Nanobody design against a virulence factor domain

A tryptophan on a strand of the target lies within reach of two nanobody loops, with a helical methionine and leucine nearby. The target is a virulence factor domain-containing protein from the Terrabacteria group. All structures and outcomes here are model predictions, untested by experiment.

Target sequence: MASYQVMYWKHIPSQVKAWDGEAEAKRMLPDYFQAAIDAYAMKDGSTDMDAYLEGWRWGPVEERAGGPQEVVGSLVEELTAANPRSRLLDPKPE

Starting nanobody: QVQLQESGGGLVQAGGSLRLSCTTSGFTRGILRISWFRQAPGEEREFVGAILVYLGGTDYADSVKGRFTISRDNAKNTFYLQMNSLKTEDTAVYYCAKLGLDQAGYGGRFTDYWGQGTQVTVSS

Computed backbone of the complex, before any changes:
């Protein structure tokens, strides 16, 4: 069992982390996730330093079977499958 | 853990220029902001300026606006503080500092790692 969290900028995921006692793993999502975050920030006017920084949040702590490395790997696969490039690169401001 | 190393400090005449460097020990993915601070003897640490790593936007303290510029090299592992029109009151130890995704994700605005600093002395 490992605990994990997904990092978001507003609604867009950016990275995952998982841990099990002393062991920890982190992994950034593919680069197009950051490209989508940048595009969204430009479109909705969140380019001011304070406004941009306010968008970053860790999601809730959850648990999953497996070690930290296996858990971050499966999370990256799931988040990438749920968020194909075409879906993210057409962002809509809130 | 990404480490920061400052360099480029020294002695300079008033009106002169210096460029400070902040070199990261690894890739900058996961660093949201690089900031420069300074501290003169007997004073509190003072914000100088910052750059957003992903967006590139900058912000500066009023005392240095128009004289200091923060930039990043093409290799993206070194950040610069270009200091022009230096004054004696710019004499301080200059620190480079980072804010990472981990701290920002908990709503933190504070720097989560500091370099060791580099001395800048501006003589009249």
């Amino acid at each position: 069992m490992a605990s994990y969290q997904v990092m978001y900028w507003k609604h867009i995921p950016s990275q995952v982390k998982a841990w099990d006692g002393e062991a920890e793993a982190k992994r950034m999502l593919p680069d197009y996730f950051q490209a989508a975050i940048d595009a969204y920030a430009m479109k909705d006017g969140s380019t001011d330093m304070d406004a941009y920084l306010e968008g970053w949040r860790w999601g809730p702590v959850e648990e999953r079977a497996g070690g930290p490395q296996e858990v971050v790997g499966s999370l990256v696969e799931e988040l990438t499958a749920a968020n194909p490039r075409s879906r993210l690169l057409d962002p809509k401001p809130e | 853990q990404v480490q920061l190393q400052e360099s480029g400090g020294g002695l300079v005449q008033a009106g002169g220029s210096l460029r400070l460097s902040c070199t990261t020990s690894g890739f900058t993915r996961g660093i949201l902001r690089i900031s420069w601070f300074r501290q003169a003897p007997g004073e509190e640490r003072e914000f100088v300026g910052a750059i957003l790593v992903y967006l590139g936007g900058t912000d500066y303290a009023d005392s240095v606006k128009g004289r200091f510029t923060i930039s990043r090299d093409n290799a993206k592992n070194t950040f610069y503080l270009q200091m022009n029109s230096l004054k004696t009151e710019d004499t301080a130890v200059y620190y480079c500092a980072k804010l990472g995704l981990d701290q920002a994700g908990y709503g933190g605005r504070f720097t989560d790692y500091w370099g060791q600093g580099t001395q800048v002395t501006v003589s009249s």

Numbering is sequential along each chain, not by an antibody scheme. The tryptophan is target W56, and the helical pair is M49 and L53. Every swap is in the nanobody and is made on the working design, the best so far.

Trial 1 is R29N+Y106R+R109S. R29 in CDR1 forms a salt bridge with target D31. In CDR3, Y106 contacts target K17 and W58, and R109 pairs with target D50 and E54. Predicted binding is about the same, so the start is retained. None of the new residues holds a steady contact, and the contacts do not explain why this costs so little.

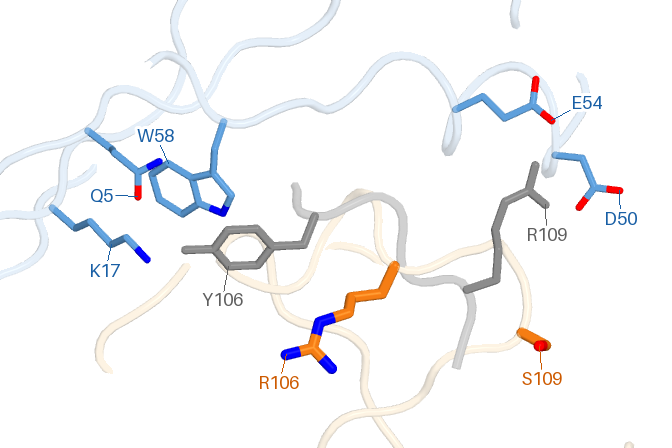
R109S and Y106R near target K17, D50, E54 and W58, with old side chains gray, new ones orange and target residues blue. Only one of the repeated predictions is pictured each time, with dashes for its possible hydrogen bonds; the text counts only contacts that most of the models share.

Trial 2, G57T, replaces a CDR2 glycine that grazes target M49. Predicted binding is stronger, and the swap is kept. T57 hydrogen-bonds to the backbone of target T47, and binder L55 now reaches T47 too, suggesting a better anchored CDR2.

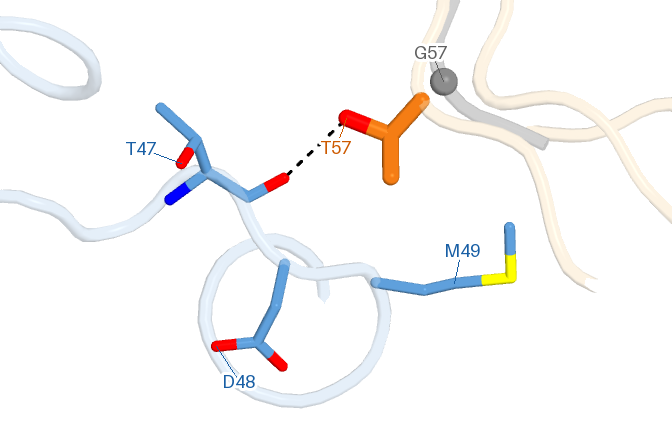
G57T beside target T47, D48 and M49.

Trial 3 is A50L, at a CDR2 alanine resting against target M49. The variant is a poorer predicted binder and is dropped. L50 only brushes target T47, while binder L32 and L52 lose target L53. The larger side chain probably displaces the helix from its seat.

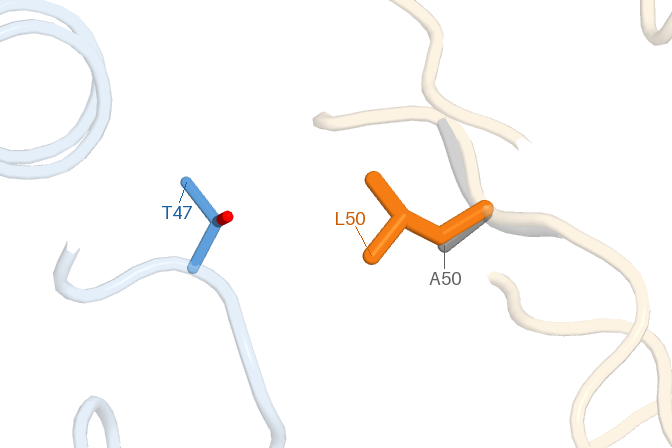
A50L near target T47, with the old binder laid onto the new pose.

Trial 4, Y106L, removes the tyrosine that hydrogen-bonds to target K17 and lies against W58. Predicted binding hardly changes, and the working design stands. L106 skims target Q5 and W58, and CDR3 loses backbone hydrogen bonds to W58. The tyrosine appears dispensable.

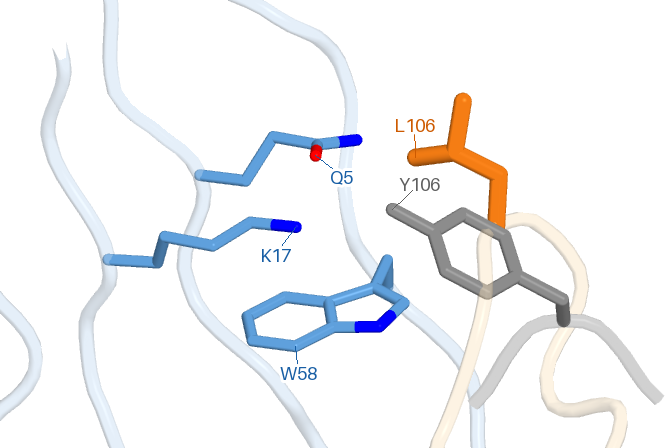
Y106L with target Q5, K17 and W58.

Trial 5 is L55Y, where the CDR2 leucine sits among target D38, T47 and Y52. Predicted binding is weaker, so leucine stays. The complex cannot be placed reliably, leaving the new contacts unknown; the ring may be too bulky here.

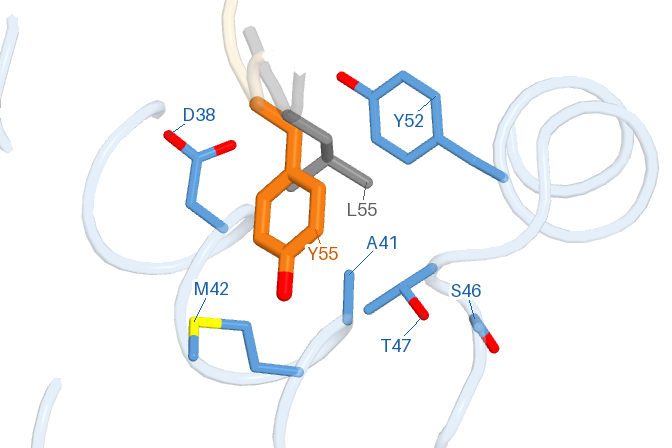
L55Y among target D38, A41, M42, T47 and Y52.

Trial 6, L32Y, changes a CDR1 leucine touching target L53 and W56. This gives a poorer predicted binder, which is set aside. Y32 keeps only W56, and CDR3 loses contacts with target K26, M28 and W58. Extra bulk may disturb the neighboring loop.

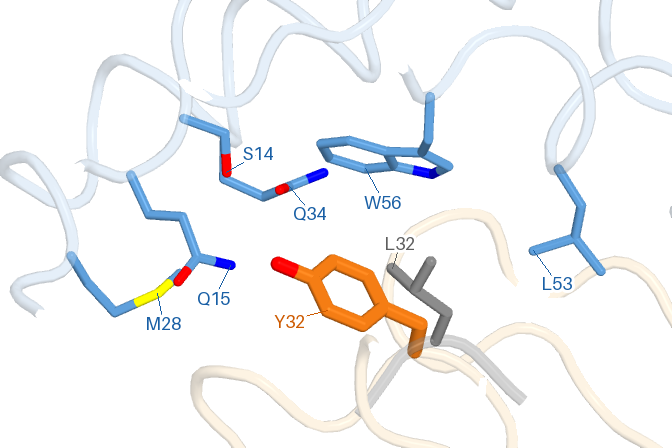
L32Y with target M28, Q34, L53 and W56.

Trial 7 combines Y54V+L101E+D102I. Y54 in CDR2 touches target Q34. In CDR3, L101 nestles against target Q15, M28 and W56, while D102 forms a salt bridge with target K26 and hydrogen bonds with Q15 and W58. Predicted binding is far weaker, and the swaps are discarded. No reliable arrangement emerges. Placing charge in a greasy patch and removing a salt bridge are both plausible causes, but cannot be separated.

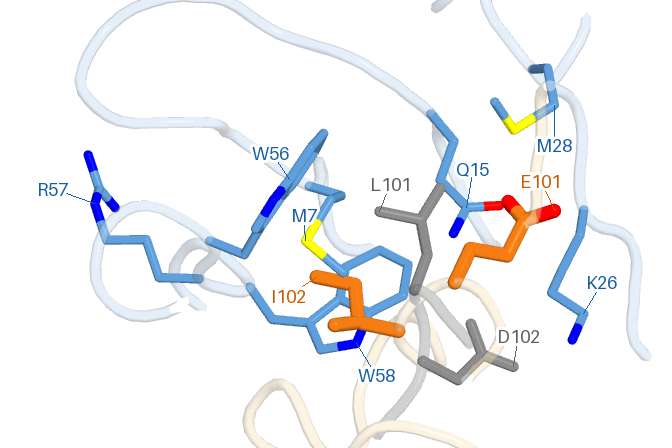
D102I and L101E near target Q15, K26, M28 and W56, with the variant laid onto the earlier design's pose.

Trial 8, L55R, returns to the leucine against target D38, T47 and Y52. The variant is a much poorer predicted binder and is rejected. Its placement is uncertain. Together with L55Y, this suggests that the spot suits a compact nonpolar side chain, despite the nearby aspartate.

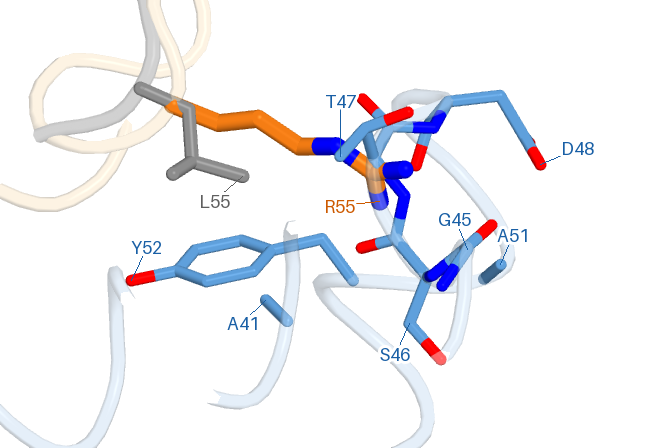
L55R near target A41, T47, D48 and Y52, with the variant laid onto the earlier design's pose.

Trial 9 is L99F+L101G+D102N, all in CDR3. L99 touches target L53, L101 meets target Q15, M28 and W56, and D102 pairs with target K26. Predicted binding is far weaker, so nothing carries forward. Again the pose is unreliable. Crowding, lost nonpolar surface and lost charge could each contribute.

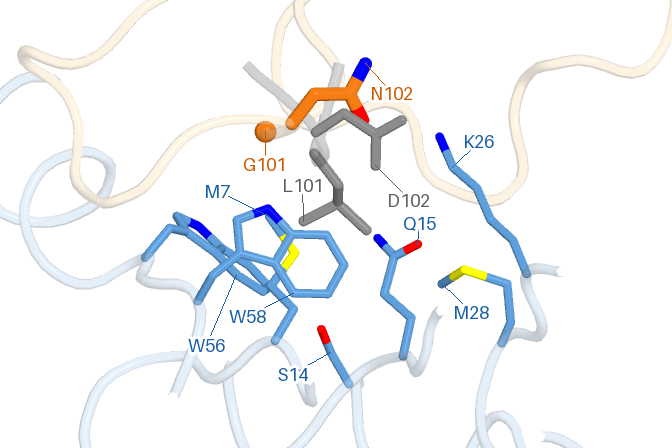
D102N and L101G with target Q15, K26, M28 and W56.

Trial 10, L101I, changes only the leucine against target Q15, M28 and W56. Predicted binding holds about level, and leucine remains. I101 touches target M7 and W56, so a similarly sized hydrophobic group seems able to use this patch in another way.

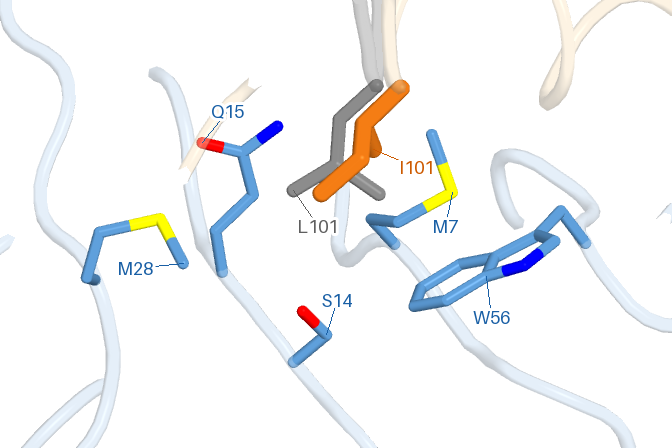
L101I among target M7, Q15, M28 and W56.

Trial 11 is R33L, at a CDR1 arginine now in only glancing contact with target M49 and L53. The result is a better predicted binder and becomes the working design. L33 settles against M49, as does binder R109. An uncharged side chain probably suits the nonpolar methionine better.

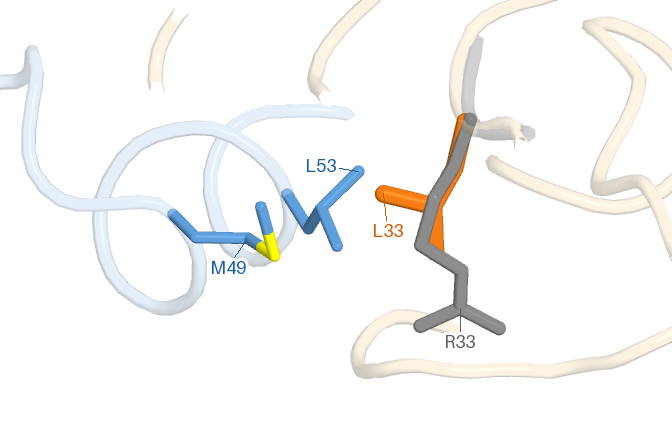
R33L beside target M49 and L53.

Trial 12 is Y54H+G105A+Y106S. Y54 touches target Q34, G105 in CDR3 lightly meets target M7 and W56 through W58, and Y106 now just brushes W58. Predicted binding is stronger, and all three swaps are kept. H54 retains Q34, A105 rests on target M7 and R57, and S106 has no lasting contact. The alanine methyl may fill a small gap, though no variant isolates its effect.

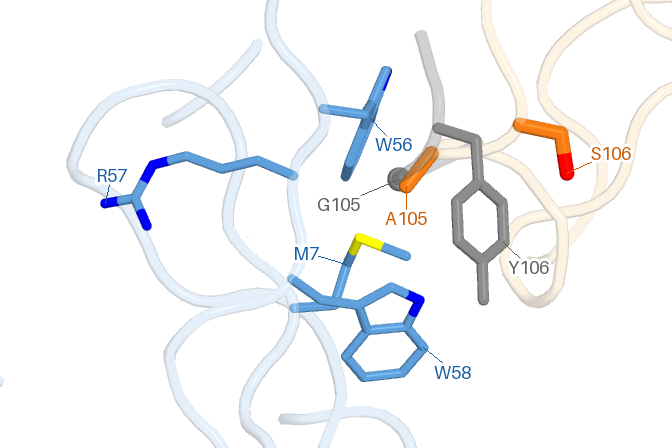
G105A and Y106S with target M7, W56, R57 and W58.

Trial 13, L33K, replaces the new leucine on target M49. Predicted binding is much weaker, and leucine is retained. K33 still touches M49, but binder D102 loses its hydrogen bond to target Q15. With leucine outperforming both lysine and arginine, positive charge seems unwelcome beside this methionine.

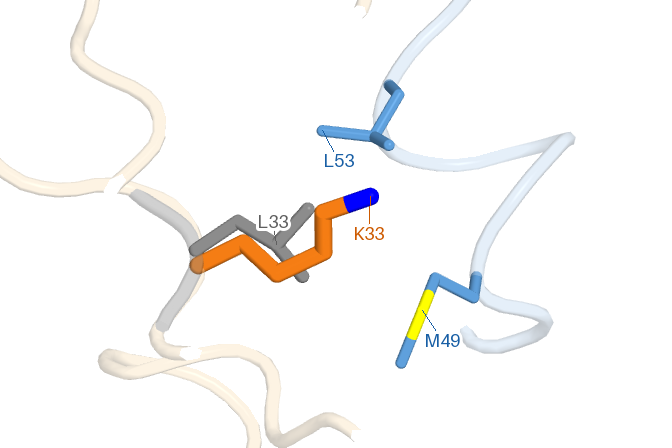
L33K beside target M49 and L53.

Trial 14 is L101A, shortening the leucine that meets target Q15, M28 and W56. It is a poorer predicted binder and is not kept. A101 touches target M7 and W56, just as isoleucine does, so the difference likely lies in how much space the side chain fills.

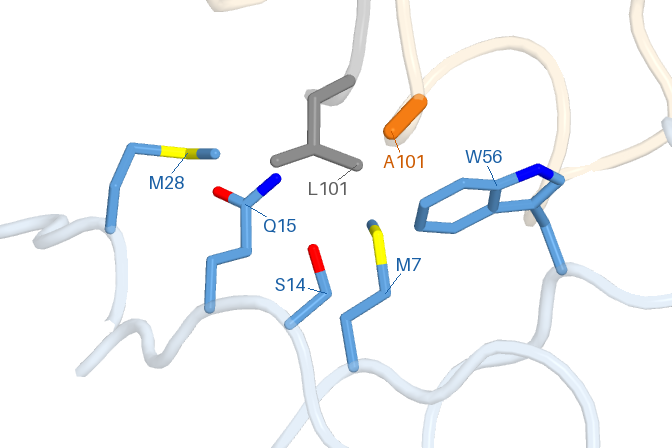
L101A among target M7, Q15, M28 and W56.

Trial 15, F110G, alters a CDR3 phenylalanine with no persistent target contact. Predicted binding is far weaker, so phenylalanine stays. G110 also makes no lasting contact, while binder L101 and D102 lose target Q15. The ring may brace CDR3 from within, a role that flexible glycine cannot fill.

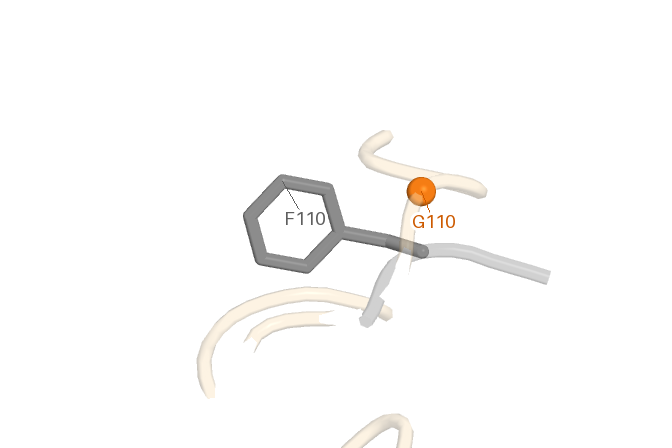
F110G, with no target residue close enough to be drawn.

Trial 16 is L32W, at the leucine lying against target W56. The variant is a far poorer predicted binder and is dropped. W32 keeps W56 and adds target Q34, so the contacts alone do not explain the result. As with tyrosine, an aromatic ring may be too large to fit comfortably.

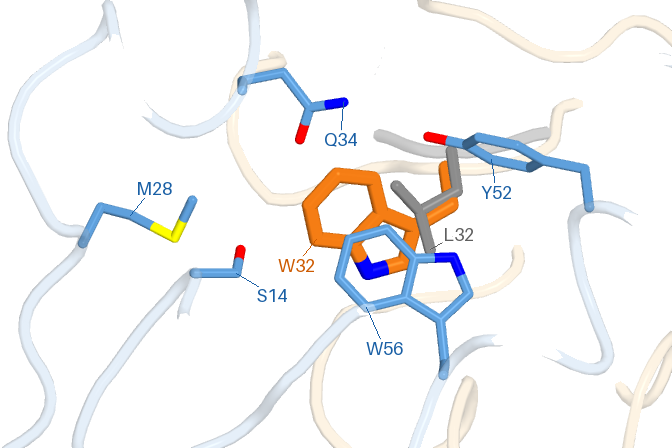
L32W with target M28, Q34, Y52 and W56.

Trial 17 combines R29V+A104W+R109L. R29 touches target M28, bonds to the L29 backbone and pairs with D31. A104 in CDR3 lies on target W56, and R109 touches target M49 and pairs with D50. Predicted binding is much weaker, leaving the working design unchanged. V29 keeps only M28, L109 loses its hold, and W104 contacts target L53 and W56. Since both arginines are replaced at little cost in trial 1, the bulky tryptophan is a suspect, but the replacements and background differ, so the cause remains open.

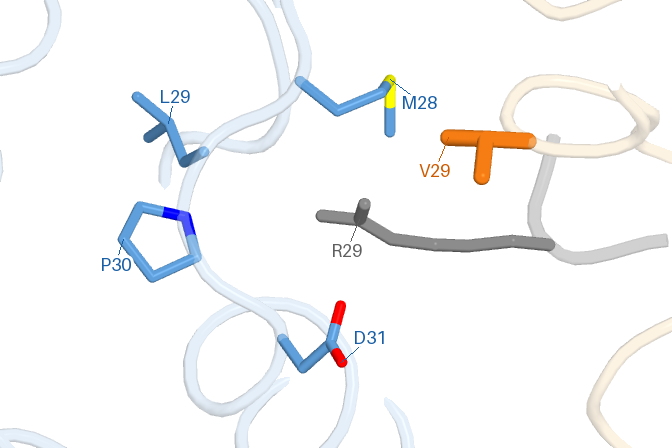
R29V beside target M28, L29, P30 and D31.

The best design overall comes from trial 12 and carries R33L+Y54H+G57T+G105A+Y106S. It is a far better predicted binder than the start, with a confidently modelled interface.

Final nanobody: QVQLQESGGGLVQAGGSLRLSCTTSGFTRGILLISWFRQAPGEEREFVGAILVHLGTTDYADSVKGRFTISRDNAKNTFYLQMNSLKTEDTAVYYCAKLGLDQAASGGRFTDYWGQGTQVTVSS

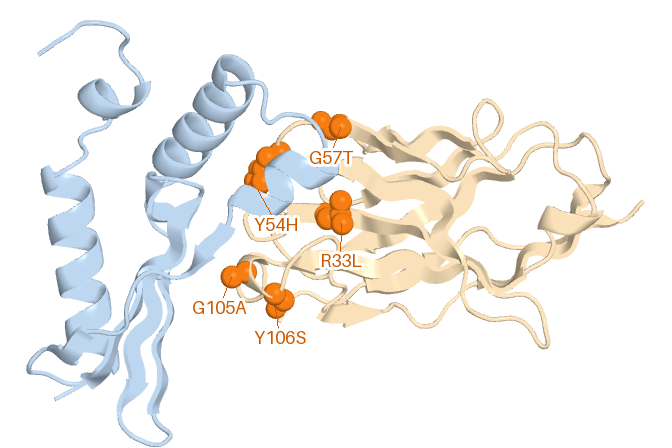
The whole final complex, target pale blue and binder pale orange, with side chains that differ from the start as orange spheres.

The predictions favor modestly sized nonpolar side chains on two target patches. Around target M49 and Y52, that means leucine at binder positions 33 and 55 and a small alanine at 50, alongside L52, which is never varied. Around target W56, it means leucine at binder position 32 and leucine or isoleucine at 101. Binder T57 adds a hydrogen bond to the target backbone, and F110 appears to support CDR3. Binder D102, facing target K26, and the alanines at 104 and 105 belong to the favored interface, though none is tested alone, while Y106 is replaceable. The changes to avoid in the binder are aromatics at 32, positive charge at 33, added bulk at 50, tyrosine or arginine at 55, and trimming the side chain at 101 or 110.